Mutating a nanobody against a Paenibacillus DUF7660 family protein

The target, a DUF7660 family protein from Paenibacillus (possibly one domain of it), has this sequence: MFHINPHDIKSKEDLIKFLFELRKDYHATKDDDYEWANISLEHFLESMEAWLTDSSTVPEKPDWSTFAAILLAGRDYE

The starting binder is a 114-residue nanobody: DVQLQESGGGLVQAGGSLRLSCAASGSISDFLIMGWWRQAPGKEREFVARIRSKGSTRLADSVKGRFTISIDSAENTLALQMNRLKPEDTAVYYCFALDLGQYWGQGTQVTVSS

Predicted structure:
Amino acid sequence: MFHINPHDIKSKEDLIKFLFELRKDYHATKDDDYEWANISLEHFLESMEAWLTDSSTVPEKPDWSTFAAILLAGRDYE
Amino acid sequence: DVQLQESGGGLVQAGGSLRLSCAASGSISDFLIMGWWRQAPGKEREFVARIRSKGSTRLADSVKGRFTISIDSAENTLALQMNRLKPEDTAVYYCFALDLGQYWGQGTQVTVSS
Repeated sequence: MFHINPHDIKSKEDLIKFLFELRKDYHATKDDDYEWANISLEHFLESMEAWLTDSSTVPEKPDWSTFAAILLAGRDYE
Repeated sequence: DVQLQESGGGLVQAGGSLRLSCAASGSISDFLIMGWWRQAPGKEREFVARIRSKGSTRLADSVKGRFTISIDSAENTLALQMNRLKPEDTAVYYCFALDLGQYWGQGTQVTVSS
């Protein structure tokens, strides 16, 4: 998953491919819980909300790359 | 934009220790992940360690028990303590941060002689 830079997600097609890779990463992580900070849907959504609240760098007007970064926050933000 | 600068690399004998540091221009407490990757000559860049903002860590199996990753919030730095170094640890070590994008340092050389 670390081979995909959110800044490279510049189109709808890029986000579709990103979501596919993220789903693959999640499936592999079921055998290794430590890769994803947030496994349950509730924790995933809570972490997206918390990062958007805490972050000083997320722009008011999102683009495709912003959505990719928010998805990674759901995965990784504690 | 985030800028990352590594320091602490060098030459060390097998069994020795080194401590790498990475200074960040932004507040490191705001990142999703910070970490270390390494690249040996002729090989692809490989994962070494990462730490999340609340302190949870993961290390590659090849370095577990020997390396420790940490954040010093007061100094705004990421660190990698490398103990019991082996010649196989010889590589350029890159600092990494994840926020809105991926940010990489320029790398610091670690050479472990036998």

Residues are numbered sequentially along each chain, not by an antibody scheme. The site includes a largely hydrophobic patch (target Trp51, Leu72, Ala73 and Tyr77), which meets the binder's CDR1 loop. Acidic target residues, including Glu35, Asp76 and Glu78, face CDR2, while CDR3 lies along the target's N-terminal segment and its Thr57 to Pro59 loop. All structures and binding effects here come from computation, not experiment. Each variant is built on the baseline, meaning the best design so far, and compared with it.

We begin with Ser56Phe + Leu98Thr. In CDR2, Ser56 hydrogen-bonds to target Glu78, and in CDR3, Leu98 rests on target Pro6 and Leu72. The resulting nanobody is predicted to be a looser binder than the baseline. No reliable pose emerges, so new contacts cannot be read. Losing either a hydroxyl beside an acid or some hydrophobic bulk could be responsible.

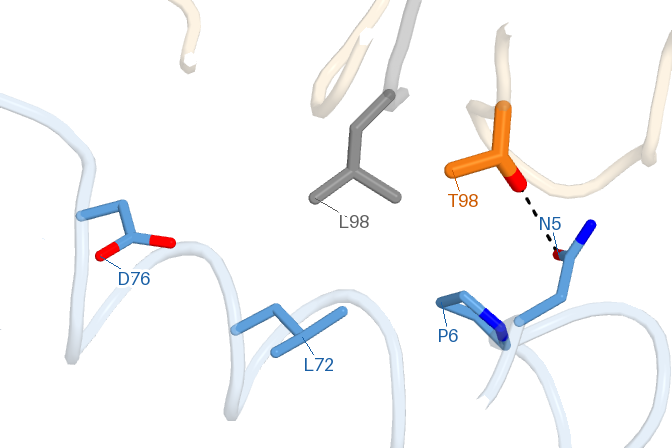
Leu98Thr near target Pro6 and Leu72, with the old side chain in gray, the new one in orange and target residues in blue. These views use one predicted model apiece and draw its polar contacts as dashes; the description keeps to bonds found in a majority of the models.

In Ile33Val + Gln102Tyr, CDR1's Ile33 starts against target Phe2 and Asp76, while CDR3's Gln102 hydrogen-bonds with target Phe2, Ile4 and Asn5. Predicted association is favored over the baseline, and both mutations are carried forward. Val33 retains only the Asp76 contact. Tyr102 keeps the bonds to Phe2 and Asn5 and lies along target His3 through Pro6. Its broad ring plausibly suits this extended segment, though the credit belongs to the pair.

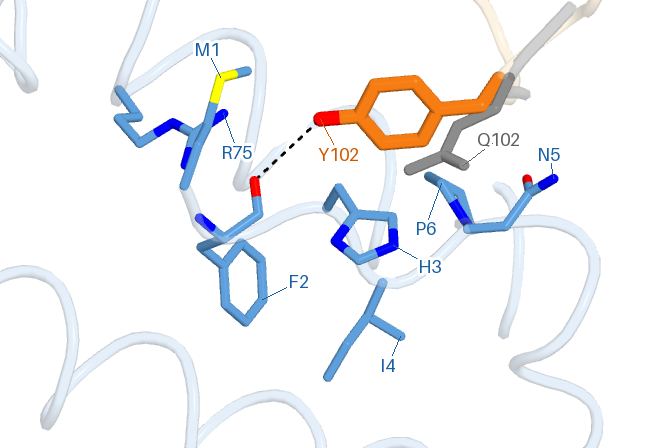
Gln102Tyr beside target residues Met1 through Pro6.

Leu98Arg + Leu100Met replaces two CDR3 leucines, the first touching target Leu72 and the second target Thr57, Val58 and Pro59. Once these mutations are made, the modelled interaction is undermined. The binder's placement is uncertain. A charge beside a hydrophobic residue is a plausible cost, but methionine may contribute too.

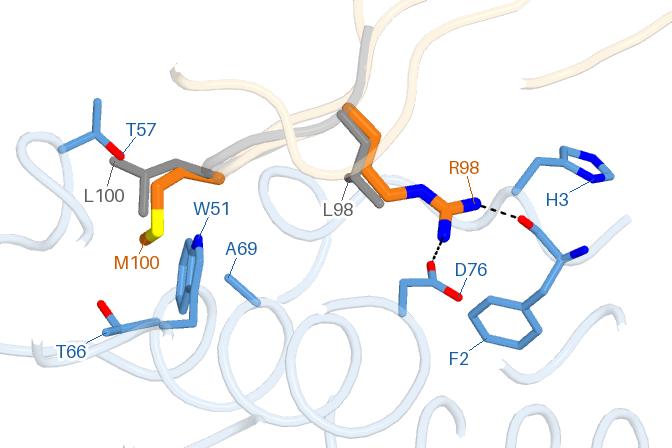
Leu98Arg + Leu100Met, with target Trp51, Thr57, Ala69 and Asp76 among the residues drawn.

Leu100Phe + Tyr102Met alters the binder's contacts with the target's Thr57 to Pro59 loop and N-terminal segment, respectively. This variant is predicted to bind much less strongly than the baseline, with no dependable pose. Phenylalanine may fit the loop poorly, and methionine lacks tyrosine's ring and hydroxyl.

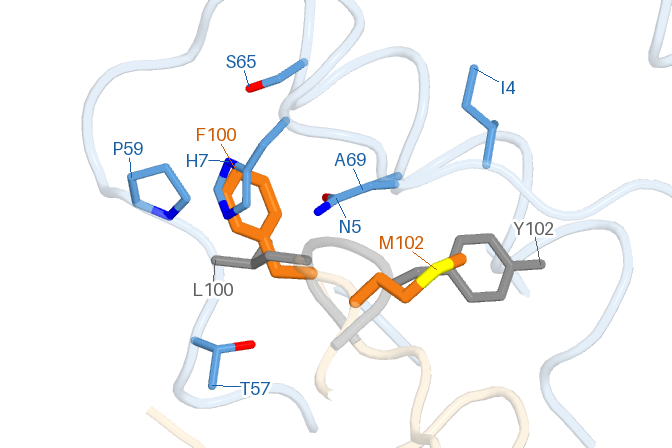
Leu100Phe + Tyr102Met near target Asn5, His7, Thr57 and Pro59.

Asp99Leu + Leu100Tyr changes CDR3's Asp99, which hydrogen-bonds to target Thr57, and the neighboring leucine on the same target loop. In the model, the pair likely disfavors complex formation. Leu99 only grazes target Trp51. Tyr100 keeps the loop contacts and adds hydrogen bonds to target His7, Ser65 and Thr66, while binder Tyr103 loses target His7. More contacts need not make a better design, and here they may fail to repay the lost Thr57 bond.

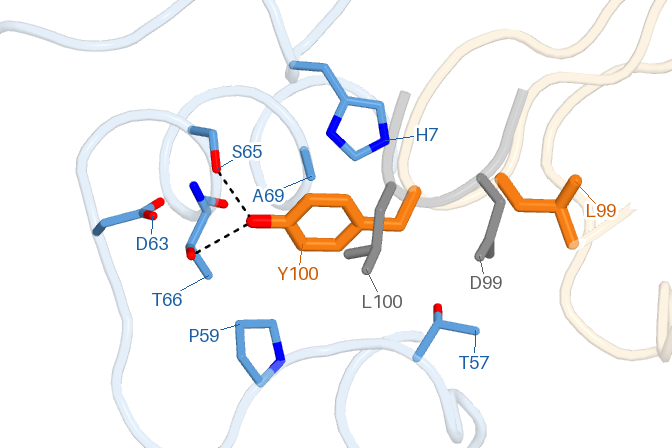
Asp99Leu + Leu100Tyr near target His7, Thr57, Ser65 and Thr66.

Asp99Phe changes the binder's partner for target Thr57 on its own. The computed result is a looser binder than the baseline, without a well-defined pose. Neither phenylalanine nor leucine can accept a hydrogen bond from threonine's hydroxyl, so both results suggest that position 99 needs a polar partner for it.

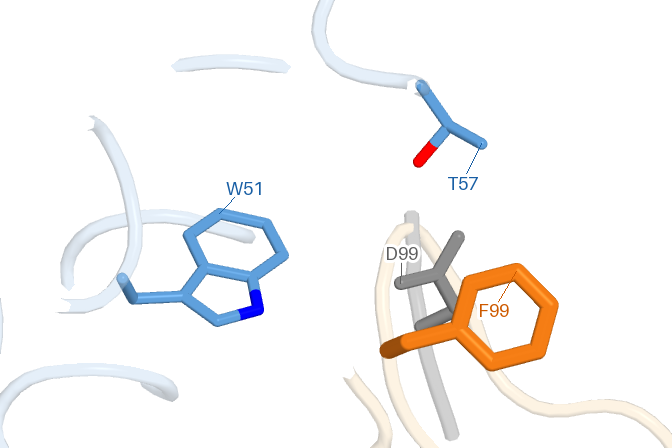
Asp99Phe beside target Trp51 and Thr57.

Phe31Met + Val33Ser sits in CDR1, where Phe31 has no lasting target contact and Val33 touches target Asp76. Association is predicted to be favored, and this becomes the baseline. Met31 brushes target Tyr77, and Ser33 makes no consistent contact. Binder Asp30 gains a backbone hydrogen bond to target Trp51, though it also approaches the like-charged target Asp54. The loop may sit differently, but the mutated residues' own contacts do not explain the gain.

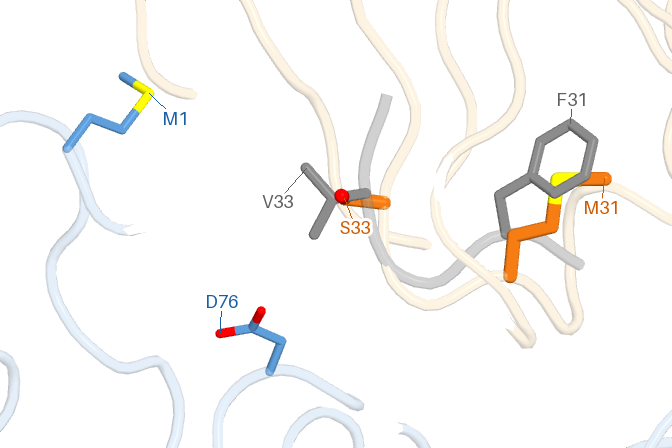
Phe31Met + Val33Ser with target Met1 and Asp76.

With Arg58Lys + Tyr102Gln, the binder gives up a CDR2 arginine that forms a salt bridge with target Asp32 and bonds to the backbone of target Asp33, plus the tyrosine along target His3 to Asn5. The predicted interaction is weakened. Lys58 forms a salt bridge with target Glu35 instead, and Gln102 touches only Asn5. Reduced coverage of the N-terminal segment is a reasonable explanation, although the two effects are not separated.

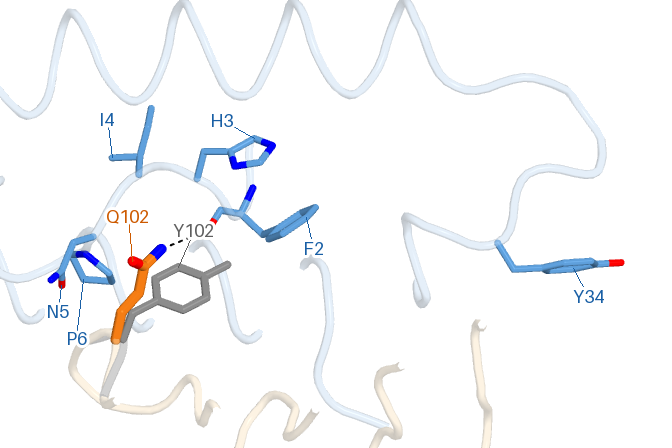
Tyr102Gln beside target residues Phe2 through Pro6.

Arg52Phe replaces a CDR2 residue that forms a salt bridge with target Asp76, hydrogen-bonds to the backbone of target Glu35 and touches target Ala37 and Glu78. The variant is expected to bind less strongly than the baseline. Phe52 still lies against Ala37, Asp76 and Glu78, and binder Arg50 takes over both polar links. Even so, a neutral ring appears to be a poor substitute for a cation among these acids.

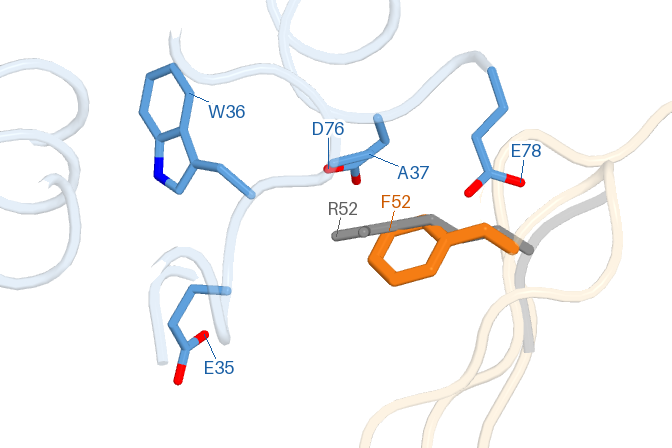
Arg52Phe among target Glu35, Ala37, Asp76 and Glu78.

Leu32Phe + Lys54Asn alters the CDR1 leucine seated on target Trp51, Leu72, Ala73 and Tyr77, and the CDR2 lysine that lies against target Glu78 and bonds to it through the backbone. Modelling suggests that the pair strongly disfavors complex formation, and it yields no trustworthy pose. The ring may crowd the hydrophobic patch, while asparagine removes positive charge near an acid.

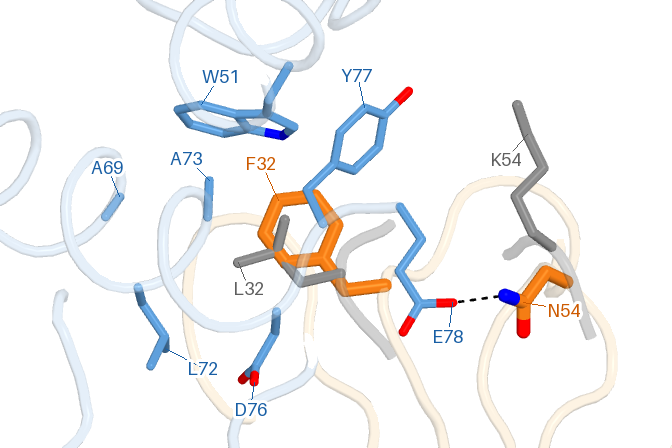
Leu32Phe + Lys54Asn near target Trp51, Leu72, Tyr77 and Glu78.

Next is Leu98Phe + Tyr103Leu in CDR3, where Leu98 touches target Leu72 and Tyr103 both contacts and hydrogen-bonds to target His7. The prediction is a far looser binder than the baseline, with its position unresolved. Leucine's side chain cannot make that hydrogen bond, and phenylalanine may be too bulky at 98.

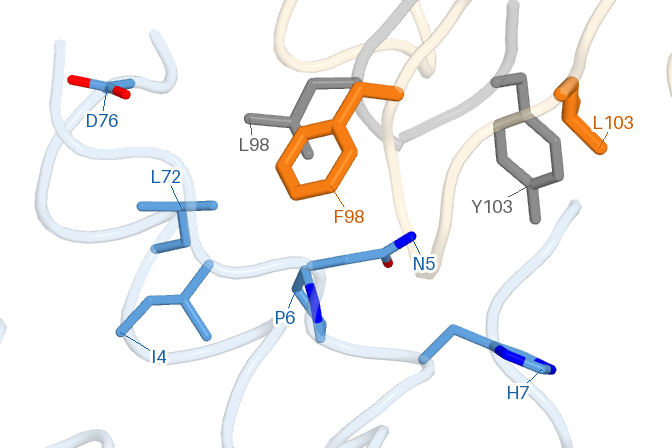
Leu98Phe + Tyr103Leu near target Pro6, His7 and Leu72.

Ser56Thr changes the binder serine that hydrogen-bonds to target Glu78. Computed association is on par with the baseline, which keeps its serine. Thr56 makes the same bond, suggesting that the hydroxyl does the work and the extra methyl group matters little.

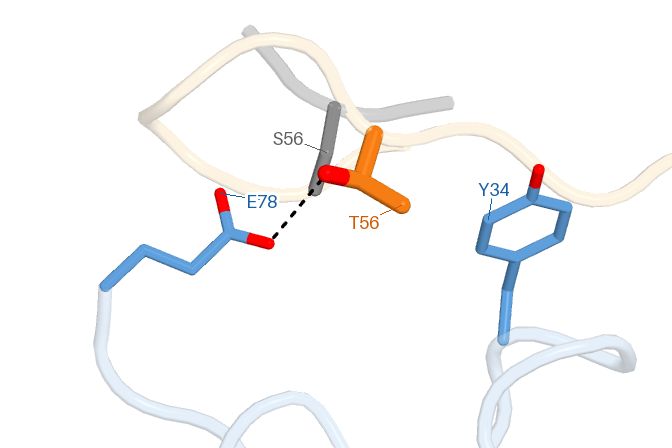
Ser56Thr with target Tyr34 and Glu78.

Leu32Phe + Gly101Asn changes the binder leucine on the hydrophobic patch and a CDR3 glycine that skims target Asn5, Pro6 and His7. With these mutations, the modelled interaction is severely undermined, and no convincing pose is found. Both variants containing Phe32 fare very poorly, which points to crowding there, though replacing a flexible glycine could also strain CDR3.

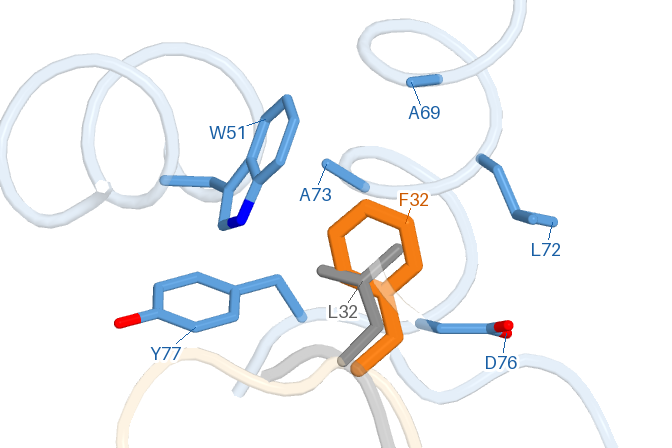
Leu32Phe amid target Trp51, Leu72, Ala73 and Tyr77.

Leu32Ile + Arg58Lys changes the same binder leucine, together with the arginine linked to target Asp32 and Asp33. The variant is predicted to bind more strongly, and both mutations enter the baseline. Ile32 keeps target Trp51, Leu72 and Ala73 and exchanges Tyr77 for Asp76. Lys58 makes only slight contact with target Glu35, and binder Leu98 regains target Pro6. Since Lys58 also appeared in a losing variant, a better fit from isoleucine's branching is a tempting explanation, but an unproven one.

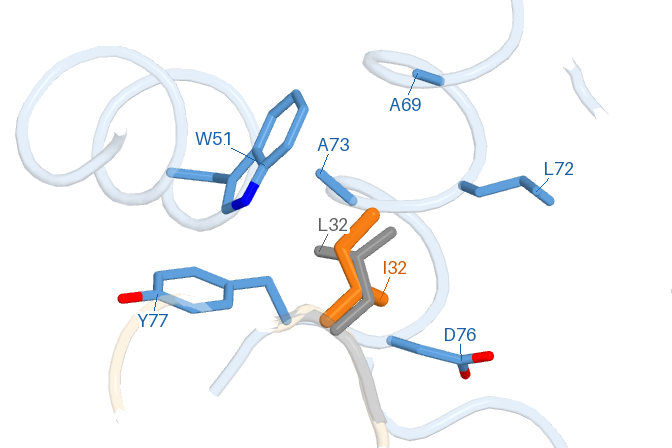
Leu32Ile amid target Trp51, Leu72, Ala73, Asp76 and Tyr77.

Arg52Thr shortens the binder side chain that links to target Glu35 and Asp76 and also sits near the like-charged target Arg75. By prediction, it disfavors complex formation. Thr52 scarcely reaches target Asp76 and Glu78, and binder Lys54 loses its backbone bond to Glu78. Escaping Arg75 apparently does not compensate for losing the salt bridge.

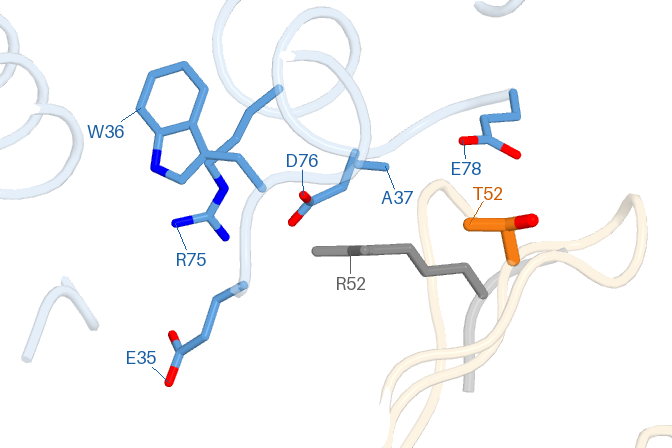
Arg52Thr near target Glu35, Arg75, Asp76 and Glu78.

Arg52Val puts a small hydrophobic residue in place of that same binder arginine. The modelled nanobody is a looser binder than the baseline. Val52 touches target Asp76 and Glu78 and binder Arg50 picks up the bond to target Glu35, but Lys54 again loses its backbone bond. Aromatic, polar and aliphatic replacements all fall short, which suggests that position 52 needs arginine's charge and reach.

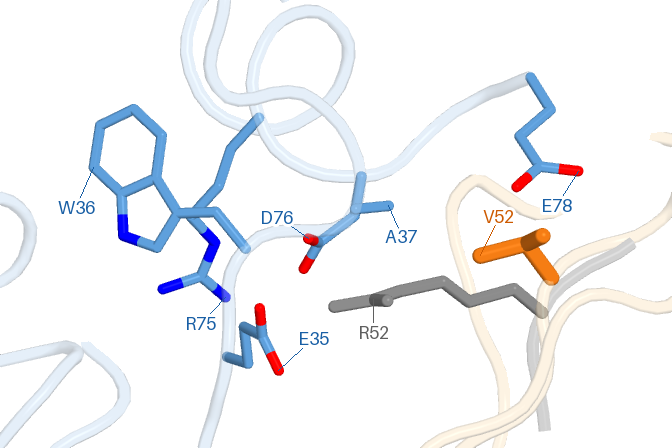
Arg52Val near target Glu35, Ala37, Asp76 and Glu78.

Ser33Val restores an earlier CDR1 residue where serine has no persistent target contact. Predicted association is favored over the baseline, and valine is kept. Val33 only brushes target Asp76, but binder Ile32 now reaches target Tyr77, and binder Phe96 and Tyr102 meet target Met1. Valine may therefore act indirectly, by supporting its neighbors. This also hints that Ser33 was a passenger in the earlier gain with Met31, although the background has since changed.

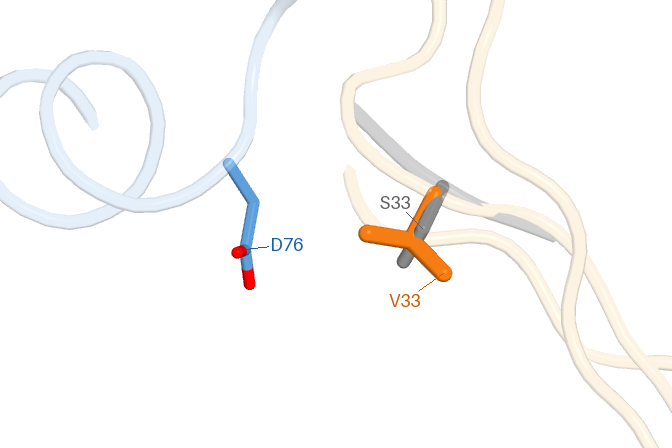
Ser33Val beside target Asp76.

Leu98Val + Leu100Gly trims the CDR3 leucines that cover target Pro6 and Leu72 and the target's Thr57 to Pro59 loop. The computed interaction is greatly weakened. Val98 keeps only Leu72, Gly100 leaves the loop for glancing contacts elsewhere, and binder Ile32 loses target Leu72. Lost hydrophobic packing is the likely cost.

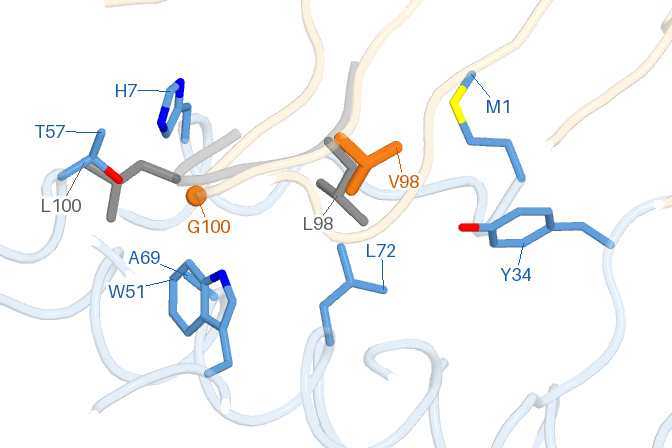
Leu98Val + Leu100Gly with target His7, Trp51, Thr57 and Leu72.

Leu100Phe + Tyr103Thr changes the binder leucine on that loop and the tyrosine bonded to target His7. The variant is predicted to bind far less strongly than the baseline. Phe100 keeps target Pro59 but trades Thr57 and Val58 for His7, Ser65, Thr66 and Ala69, while Thr103 makes no lasting contact. The ring seems to settle away from leucine's place, and threonine is probably too short to reach His7.

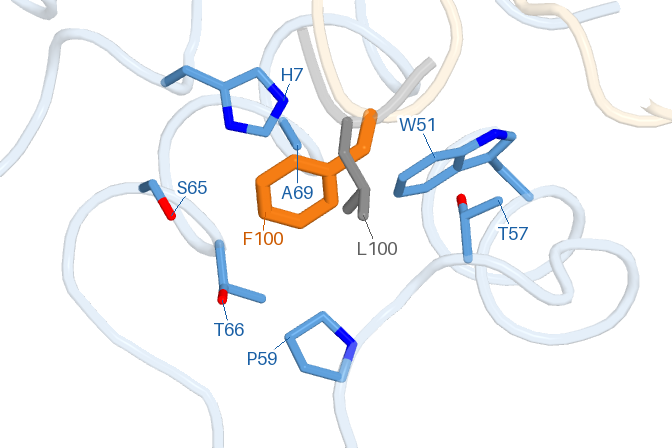
Leu100Phe near target His7, Pro59, Ser65, Thr66 and Ala69.

The best design overall carries Phe31Met + Leu32Ile + Ile33Val + Arg58Lys + Gln102Tyr. It is predicted to bind far better than the starting nanobody, though its modelled interface is only moderately certain. Its sequence is: DVQLQESGGGLVQAGGSLRLSCAASGSISDMIVMGWWRQAPGKEREFVARIRSKGSTKLADSVKGRFTISIDSAENTLALQMNRLKPEDTAVYYCFALDLGYYWGQGTQVTVSS

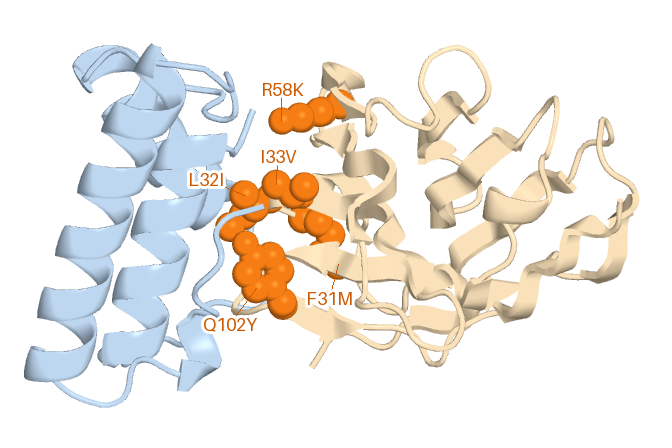
The whole final complex, with the target in pale blue, the binder in pale orange and the side chains that differ from the start as orange spheres.

For this target, the predictions favor medium-sized aliphatic side chains on the hydrophobic surfaces: binder Ile32 on the patch around target Trp51, Leu98 on target Pro6 and Leu72, and Leu100 on the target's Thr57 to Pro59 loop. Variants with rings at these positions, or smaller residues at 98 and 100, all fare worse, though always with a second mutation present. Valine is preferred to serine at binder position 33. Along the target's N-terminal segment, the favored designs carry tyrosines at 102 and 103, on evidence that also comes from paired mutations.

On the acidic face, the predictions favor binder Arg52 against target Asp76, with a small hydroxyl-bearing residue at 56 for target Glu78. Binder Lys54 and Lys58 suit the nearby acids, but their individual value, like that of Met31, is unresolved. The clearest changes to avoid, each tested alone, are removing the arginine at 52 and putting a hydrophobic ring in place of Asp99, the binder's hydrogen-bond partner for target Thr57.